# Side-chain swaps in a minibinder against a bacterial Aha1-like protein

The target was the bacterial Activator of Hsp90 ATPase homologue 1/2-like C-terminal domain-containing protein.

Target sequence: MPGERRVDESPSGGGGSVLPLRRPPIRQSTTVRSDLDHVFTTFVRTIGVWWPLQPMSIGGDRARTVTIDEYTGGRVFETWDDGTTAEWGRLAVWEPPNRFVMSWLNTPEPTEVELAFTSLGPALTRVSVEHRGWERLSEDQLREDCAAPGGYSSGAYSNGWAAALAASVAVIESTLT

Starting binder sequence: SKLEKQIESQIDVVLELVKEKKEHSEDYKEGFISKEELKKRVTQAEKEGILASEFLKKFLKSQ

Co-folded model of the target and the binder:
């Protein structure tokens, strides 16, 4: 049975005491002035139009669009100028029009993203994101990927989700039913 | 009834927003988010609550 962590022990303890890690998910939300079904469908099917591929992509300047394969186990992936694809993750849960959950492979250990869609009225929908699983990353991994001020929960990742949600509102509201 | 279910749904939305505000406050107190981020998240939750309440008021008036 593995022992408790100590500075002088292997295999996984490393640098001394076990850190009691609570690493809350990133949570961001927005509202969209349309009905639940339209917001969900348009969010998913126009992600390649509104997702800010600069700078939020694997391919950078090469990235052209994003696609969600609309079924459980489907890919979420970007496509580049030469047709090459780069996978963001796969859908673990696909429950239209209410939510989907995808693995997020662009972290040193896989994390998980949930998009949830909640009616606030017949022409008003809440879109929320929960990006979770940060406790799977070591302090070194977090420092490398979240070195900006504010860490993962107040820094680049959290700000990126807020920006993506804002971009989605602009497109979805322009495509009224 | 349809009215009762719709009212229950709106109550559930409000309760979830209250829960989320509490979670953001706890995250701030534990040092996971900045004060600026806390303000953004709480402001958004309050906006969402106002919008949901306005819808419920309009729905009840249309009965």
């Amino acid at each position: 049975m593995p022992g408790e962590r100590r500075v002088d022990e292997s295999p996984s303890g490393g640098g001394g005491s076990v850190l009691p890690l609570r690493r809350p998910p990133i949570r961001q939300s927005t509202t969209v002035r349309s009905d639940l079904d339209h917001v969900f469908t348009t969010f998913v099917r126009t992600i390649g139009v509104w997702w800010p591929l600069q700078p939020m992509s694997i391919g950078g300047d090469r990235a052209r669009t994003v696609t969600i394969d609309e079924y459980t186990g489907g890919r979420v992936f970007e496509t580049w100028d030469d047709g090459t694809t780069a996978e963001w993750g796969r859908l673990a849960v696909w429950e239209p029009p209410n939510r989907f959950v995808m693995s997020w492979l662009n972290t040193p250990e896989p994390t998980e993203v949930e998009l949830a869609f909640t009616s606030l009225g017949p022409a008003l929908t809440r879109v929320s994101v929960e990006h979770r699983g940060w406790e799977r990353l070591s302090e070194d991994q977090l420092r490398e990927d979240c070195a900006a001020p504010g860490g993962y929960s107040s820094g680049a990742y959290s700000n990126g989700w807020a920006a993506a949600l804002a971009a989605s509102v602009a497109v979805i509201e322009s495509t009224l039913t | 009834s349809k009215l009762e279910k719709q009212i229950e749904s709106q109550i559930d939305v409000v309760l979830e927003l209250v829960k989320e505000k509490k979670e953001h406050s706890e995250d701030y107190k534990e040092g996971f988010i900045s004060k600026e981020e806390l303000k953004k998240r709480v402001t958004q939750a309050e906006k969402e609550g106002i919008l949901a309440s306005e819808f419920l008021k309009k729905f009840l008036k249309s009965q």

All structures and binding effects described here were computed rather than measured, and may be mistaken.

## The first helix and its neighbours

Taken on its own, R41V appeared to disfavor predicted binding strongly relative to the reference, the best design so far and at this point the starting one. Arg41, on the binder's second helix, had hydrogen-bonded to the target's Ser158 and the backbone of Ser153. Valine is short and cannot form such side-chain bonds, which may explain why no reliable complex emerged.

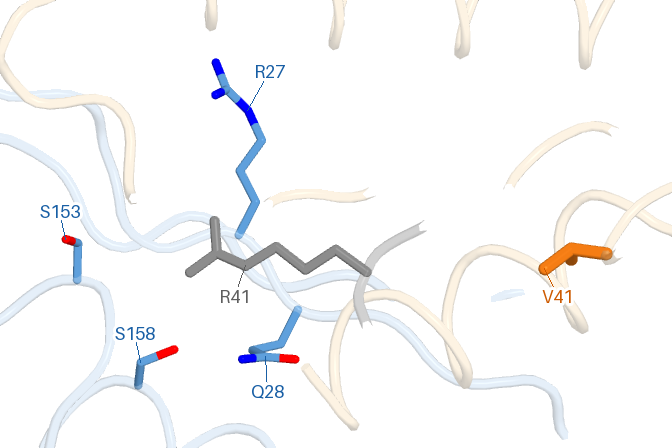
R41V laid onto the earlier pose near target Arg27, Gln28, Ser153 and Ser158, with the old side chain gray, the new one orange and target residues blue. These views use one predicted model apiece and draw its polar contacts as dashes; only those that persist from model to model count as bonds in the text.

In the second round, H24Y and D27E together made predicted binding weaker. Both lay on the first helix, where Tyr24 rested against target Arg27 much as histidine had. The longer Glu27 still touched target Pro24, but formed its salt bridge with target Arg27 instead of Arg22. That change of partner may have been costly, although the two swaps could not be separated.

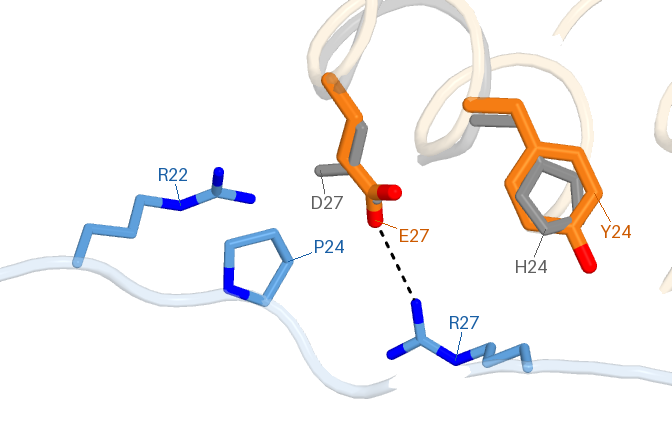
H24Y and D27E with target Arg22, Pro24 and Arg27.

When S9I and S34T were introduced, the computed verdict was impairment. Ser9, on the first helix, had made no persistent contact, and isoleucine only grazed target Ser119. In the binder's loop, Thr34 preserved the backbone hydrogen bond to target Ser154. These small differences did not explain the decline.

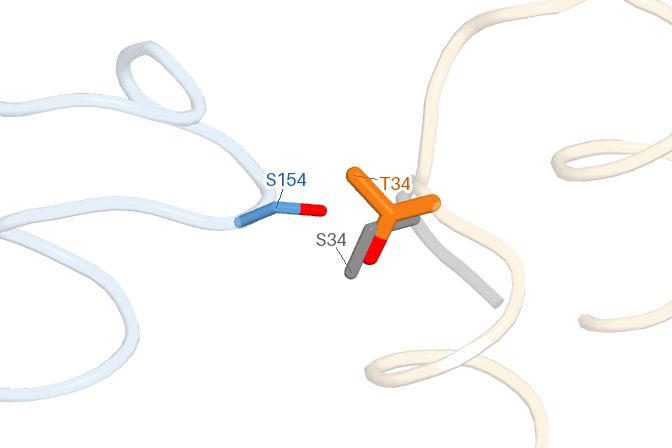
S34T with target Ser154.

The variant with S9I alone, set against the reference, was also a weaker predicted binder, so the threonine was not needed for a loss. Ile9 again merely brushed target Ser119, perhaps leaving a hydrophobic side chain exposed for little return.

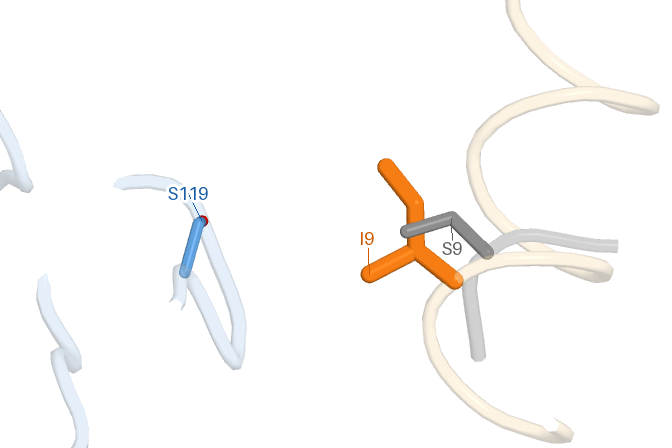
S9I with target Ser119.

## The helices along the target's strands

Carrying E48S, the binder was predicted to be far weaker than the reference. From the second helix, Glu48 had hydrogen-bonded to target Ser29, lain against Thr31 and Arg126, and formed a salt bridge with that arginine. Serine offered neither the reach nor the charge, and the model could not place the variant with confidence.

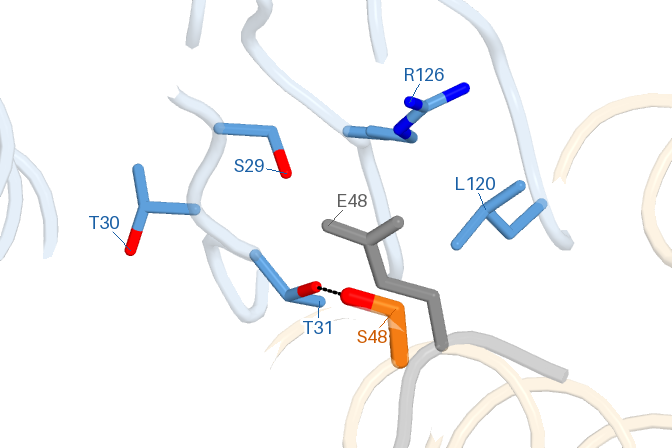
E48S with target Ser29, Thr30, Thr31, Leu120 and Arg126.

E48R, taken by itself, likewise appeared to disfavor computed binding heavily, and gave no dependable pose. Arginine supplied length but would have brought a positive charge toward target Arg126. Together, the two swaps suggested that this position needed the glutamate's acidic group.

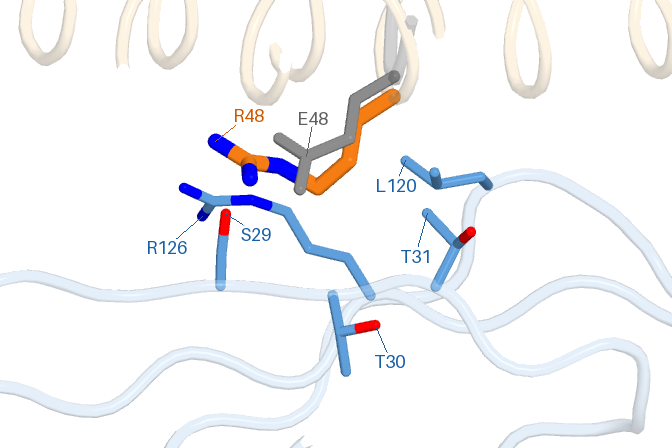
E48R laid onto the earlier pose near target Ser29, Thr30, Thr31, Leu120 and Arg126.

V13F and S34T jointly made predicted binding stronger, and both were carried into the new reference. On the first helix, Val13 had only skimmed target Thr118, Ser119 and Leu120, whereas the larger phenylalanine packed against Leu120 and Arg126. Thr34 kept its backbone bond to target Ser154.

The pose also shifted. Binder Glu48 gained a hydrogen bond to the backbone of target Thr30 but stopped packing against Arg126. Binder Phe55 gave up target Leu120 and gained Ala123 and Leu124, while binder Gln44 no longer rested on target Ser29. The added aromatic packing was a plausible cause of the gain, but V13F was never tested alone.

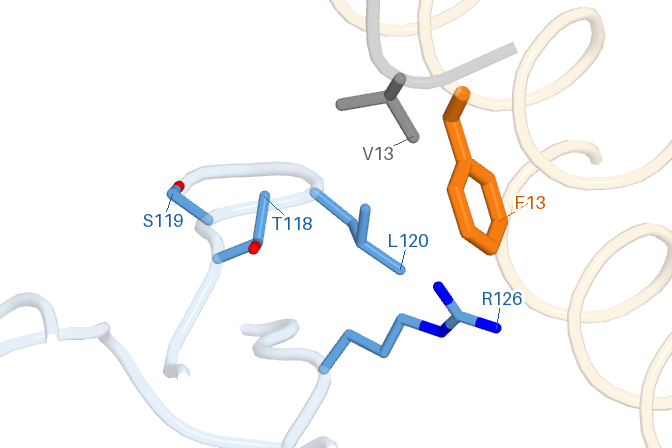
V13F with target Thr118, Ser119, Leu120 and Arg126.

With Q10M and E20R introduced on the first helix, the prediction was for impaired binding. Met10 reached target Leu120, where glutamine had made no lasting contact. Arg20, however, forfeited the glutamate's salt bridge to target Arg126 and lay against the similarly charged target Arg27.

Elsewhere, binder Gln6 gained contacts with target Ser119 and Gly121, and binder Leu51 with target Thr31. Binder Ile33, Thr34 and Glu37 lost their respective links to target Ser153, Ser154 and Gln28. The charge reversal was the likelier culprit, though it was not isolated.

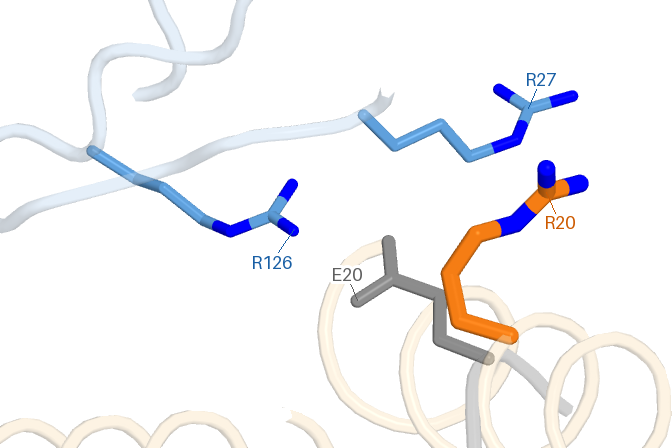
E20R with target Arg27 and Arg126.

## The second helix and the loop

The L38F variant was a stronger predicted binder than the reference and replaced it. Neither leucine nor phenylalanine at this second-helix position touched the target consistently. The only new contact was distant, a hydrogen bond from binder Ser9 to the backbone of target Ser119. The ring may have altered the binder's own packing, but the contacts left the gain largely unexplained.

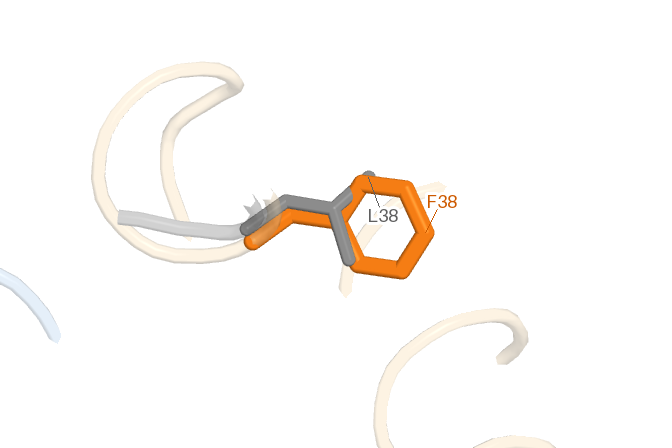
L38F, with no target residue close enough to be drawn.

Bearing L51D, the design was expected to bind much more weakly, and no convincing complex was found. Leu51, further along the second helix, had packed against target Arg33 and Leu124. A short, charged aspartate presumably could not replace that nonpolar contact in this version of the binder.

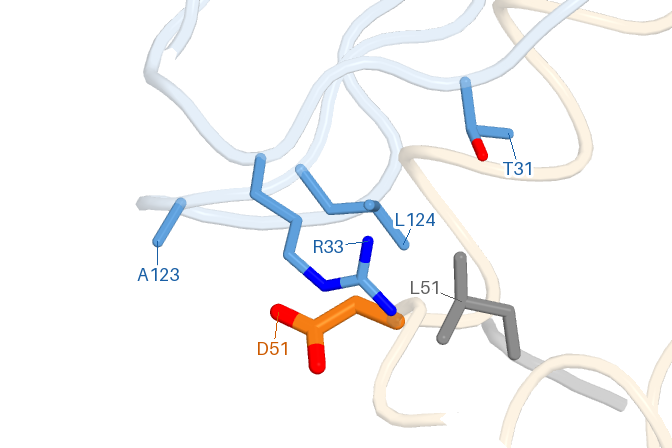
L51D laid onto the earlier pose near target Thr31, Arg33, Ala123 and Leu124.

On its own, R41F appeared to disfavor modelled binding severely, leaving the pose unresolved. In this reference, binder Arg41 hydrogen-bonded to the backbone of target Ser153. Since a large hydrophobic residue fared as poorly as a small one, the position seemed to call for arginine's polar tip and not merely its bulk.

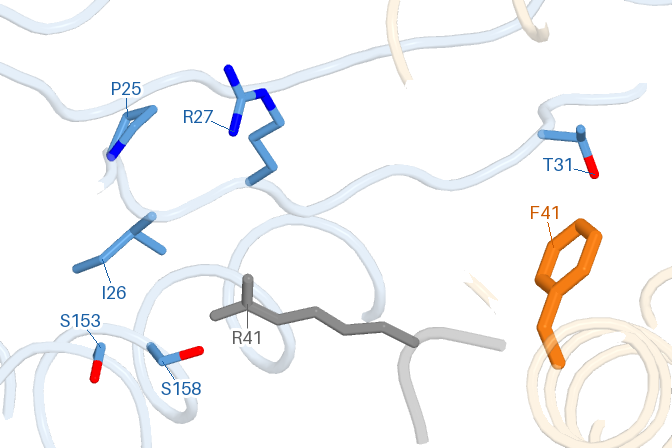
R41F laid onto the earlier pose near target Pro25, Ile26, Arg27, Thr31, Ser153 and Ser158.

T34L and E37I together made predicted binding far weaker, with no trustworthy placement on the target. Binder Thr34 and Glu37 had both packed against target Ser154. Thr34 had also bonded to it through the backbone, while Glu37 had hydrogen-bonded to target Gln28 and Ser158. Isoleucine could not supply the glutamate's bonds, and leucine might have disturbed the loop, so either could have been responsible.

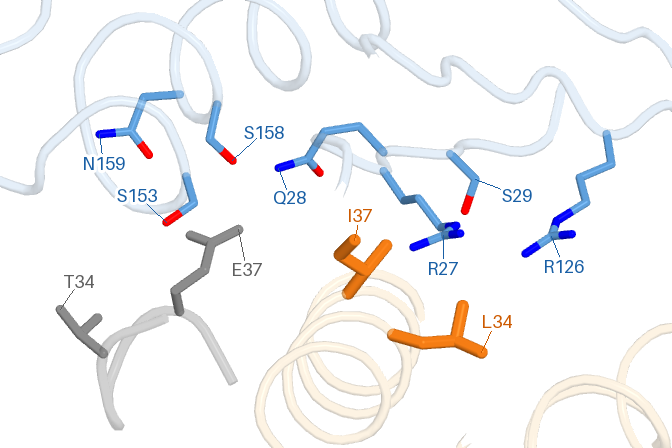
T34L and E37I laid onto the earlier pose near target Arg27, Gln28, Ser29, Arg126, Ser153, Ser158 and Asn159.

## The surface around target Arg126 and Leu120

When E20D was introduced, the computed verdict was severe impairment, and the binding pose became uncertain. Binder Glu20 had formed a salt bridge with target Arg126. Aspartate retained the charge but was one methylene shorter, which suggested that reach mattered here.

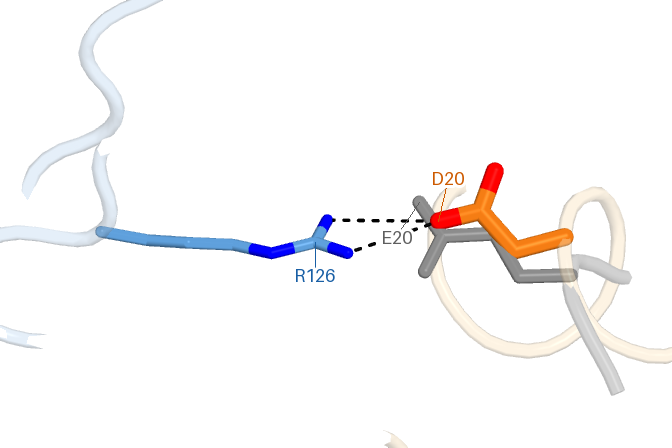
E20D with target Arg126.

The S9I variant, set against the current reference, was a stronger predicted binder and was carried forward. Binder Ser9 gave up its hydrogen bond to the backbone of target Ser119, but isoleucine now packed against target Leu120. The same swap had been unfavorable in the starting design, where it scarcely reached the target. The intervening swaps and the shift in pose had probably brought a hydrophobic partner within range.

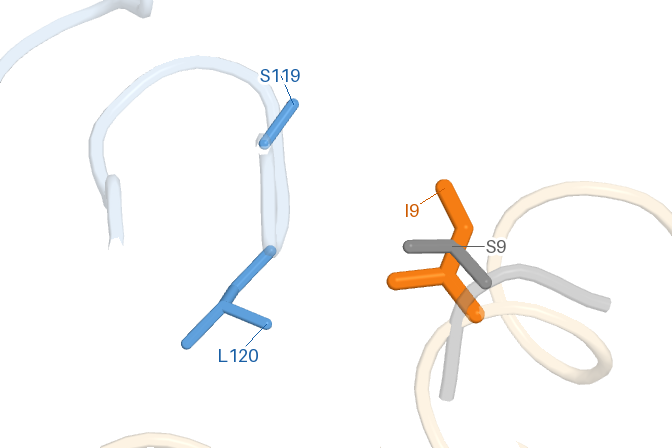
S9I with target Ser119 and Leu120.

Carrying E20N, the binder was predicted to be much weaker than the reference. The short, neutral asparagine made only glancing contact with target Arg126 in place of the salt bridge, and binder Glu37 lost its hydrogen bond to target Gln28. Along with the aspartate result, this pointed to a need for both length and negative charge.

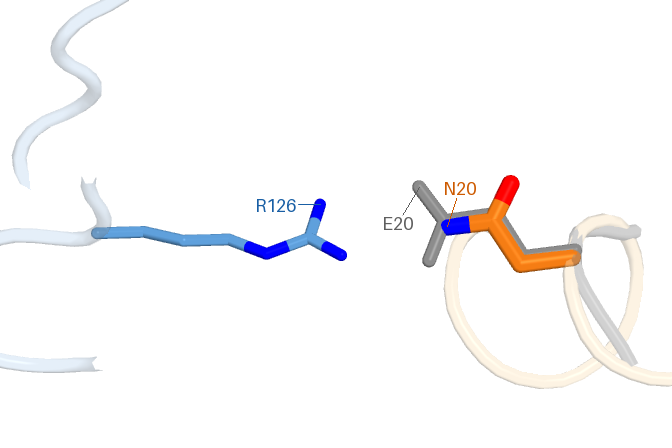
E20N with target Arg126.

## The second helix and the target's loops

Taken together, A45L and L51D appeared to favor predicted binding, and both entered the reference. On the second helix, Leu45 lightly touched target Ser29 and Arg126, where alanine had made no regular contact. Asp51 exchanged the leucine's packing on target Arg33 and Leu124 for a hydrogen bond to Thr31. Binder Phe55 left target Arg33 and gained Gly121 and Pro122, while binder Glu23 lost its salt bridge to target Arg27.

L51D alone had been very unfavorable, so its effect seemed to depend on its surroundings. Leu45 may have helped accommodate it, but Ile9 had also arrived since that round, and A45L was not tested separately.

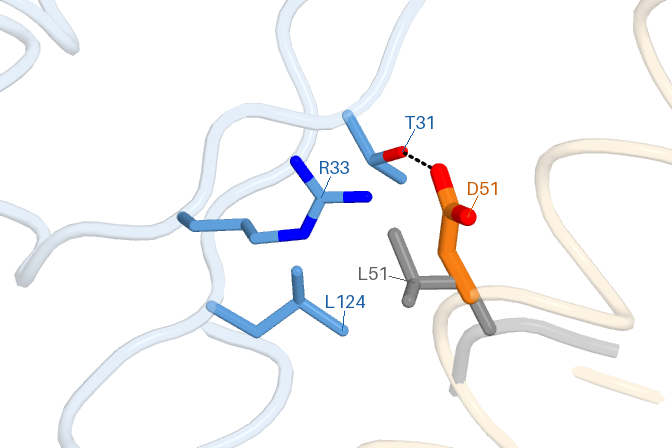
L51D with target Thr31, Arg33 and Leu124.

F32E and F59L together made predicted binding far weaker, and the binder adopted a different pose. In the binder's loop, Phe32 had packed against target Arg22 and Pro24 and formed a backbone hydrogen bond with Ser153. Near the end of the second helix, Phe59 had rested on target Pro122. Neither replacement held a stable contact. Aromatic rings pack well against proline, so losing either could have contributed.

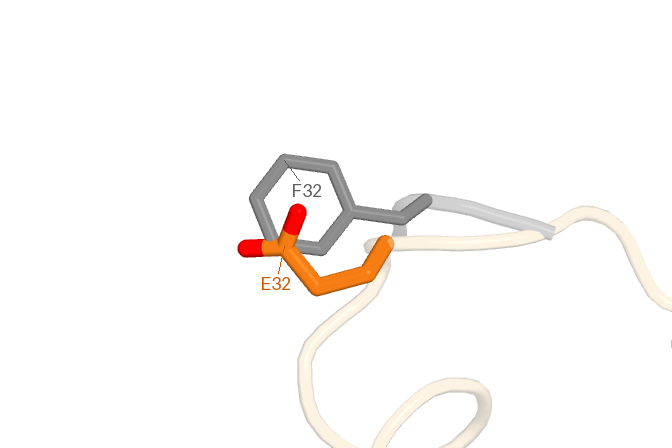
F32E, with the old binder laid onto the new pose and no target residue close enough to be drawn.

## The interface as a whole

The best design came from the sixteenth round and combined S9I, V13F, S34T, L38F, A45L and L51D. It was predicted to bind far better than the starting design, with a confidently modelled interface.

Final binder sequence: SKLEKQIEIQIDFVLELVKEKKEHSEDYKEGFITKEEFKKRVTQLEKEGIDASEFLKKFLKSQ

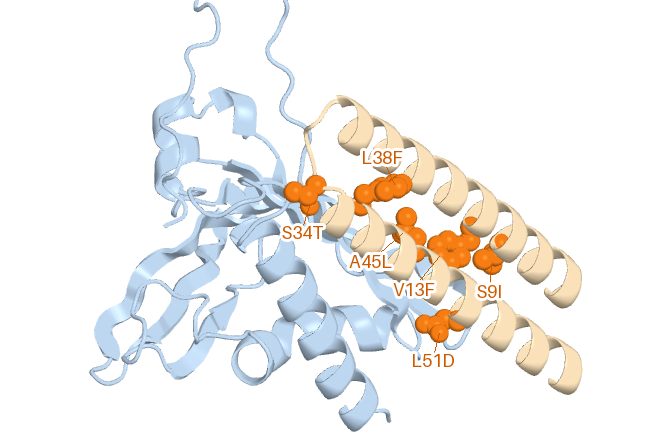
The whole final complex, with the target pale blue, the binder pale orange and the side chains that differ from the start as orange spheres.

The predictions favored glutamates at binder positions 20 and 48, both paired with target Arg126, and arginine at position 41, bonded to target Ser153 and Ser158. These had the clearest support, since every single swap at them was very unfavorable. Evidence from paired swaps also favored keeping binder Asp27 beside target Arg22, and binder Glu37 beside target Gln28 and Ser158.

Around these polar contacts, the preferred designs placed hydrophobic side chains on the target's leucines and prolines. Binder Ile9 and Phe13 met target Leu120, binder Phe32 met target Pro24, and binder Phe55 and Phe59 covered the target's Pro122 loop. Binder Phe38 was favored without steady contact, whereas Ile9 and Asp51 appeared only in improved designs that already carried other swaps. The predictions argued against shortening, neutralizing or reversing the acids facing target Arg126, putting hydrophobic residues in place of binder Arg41, and removing the rings of binder Phe32 and Phe59 together.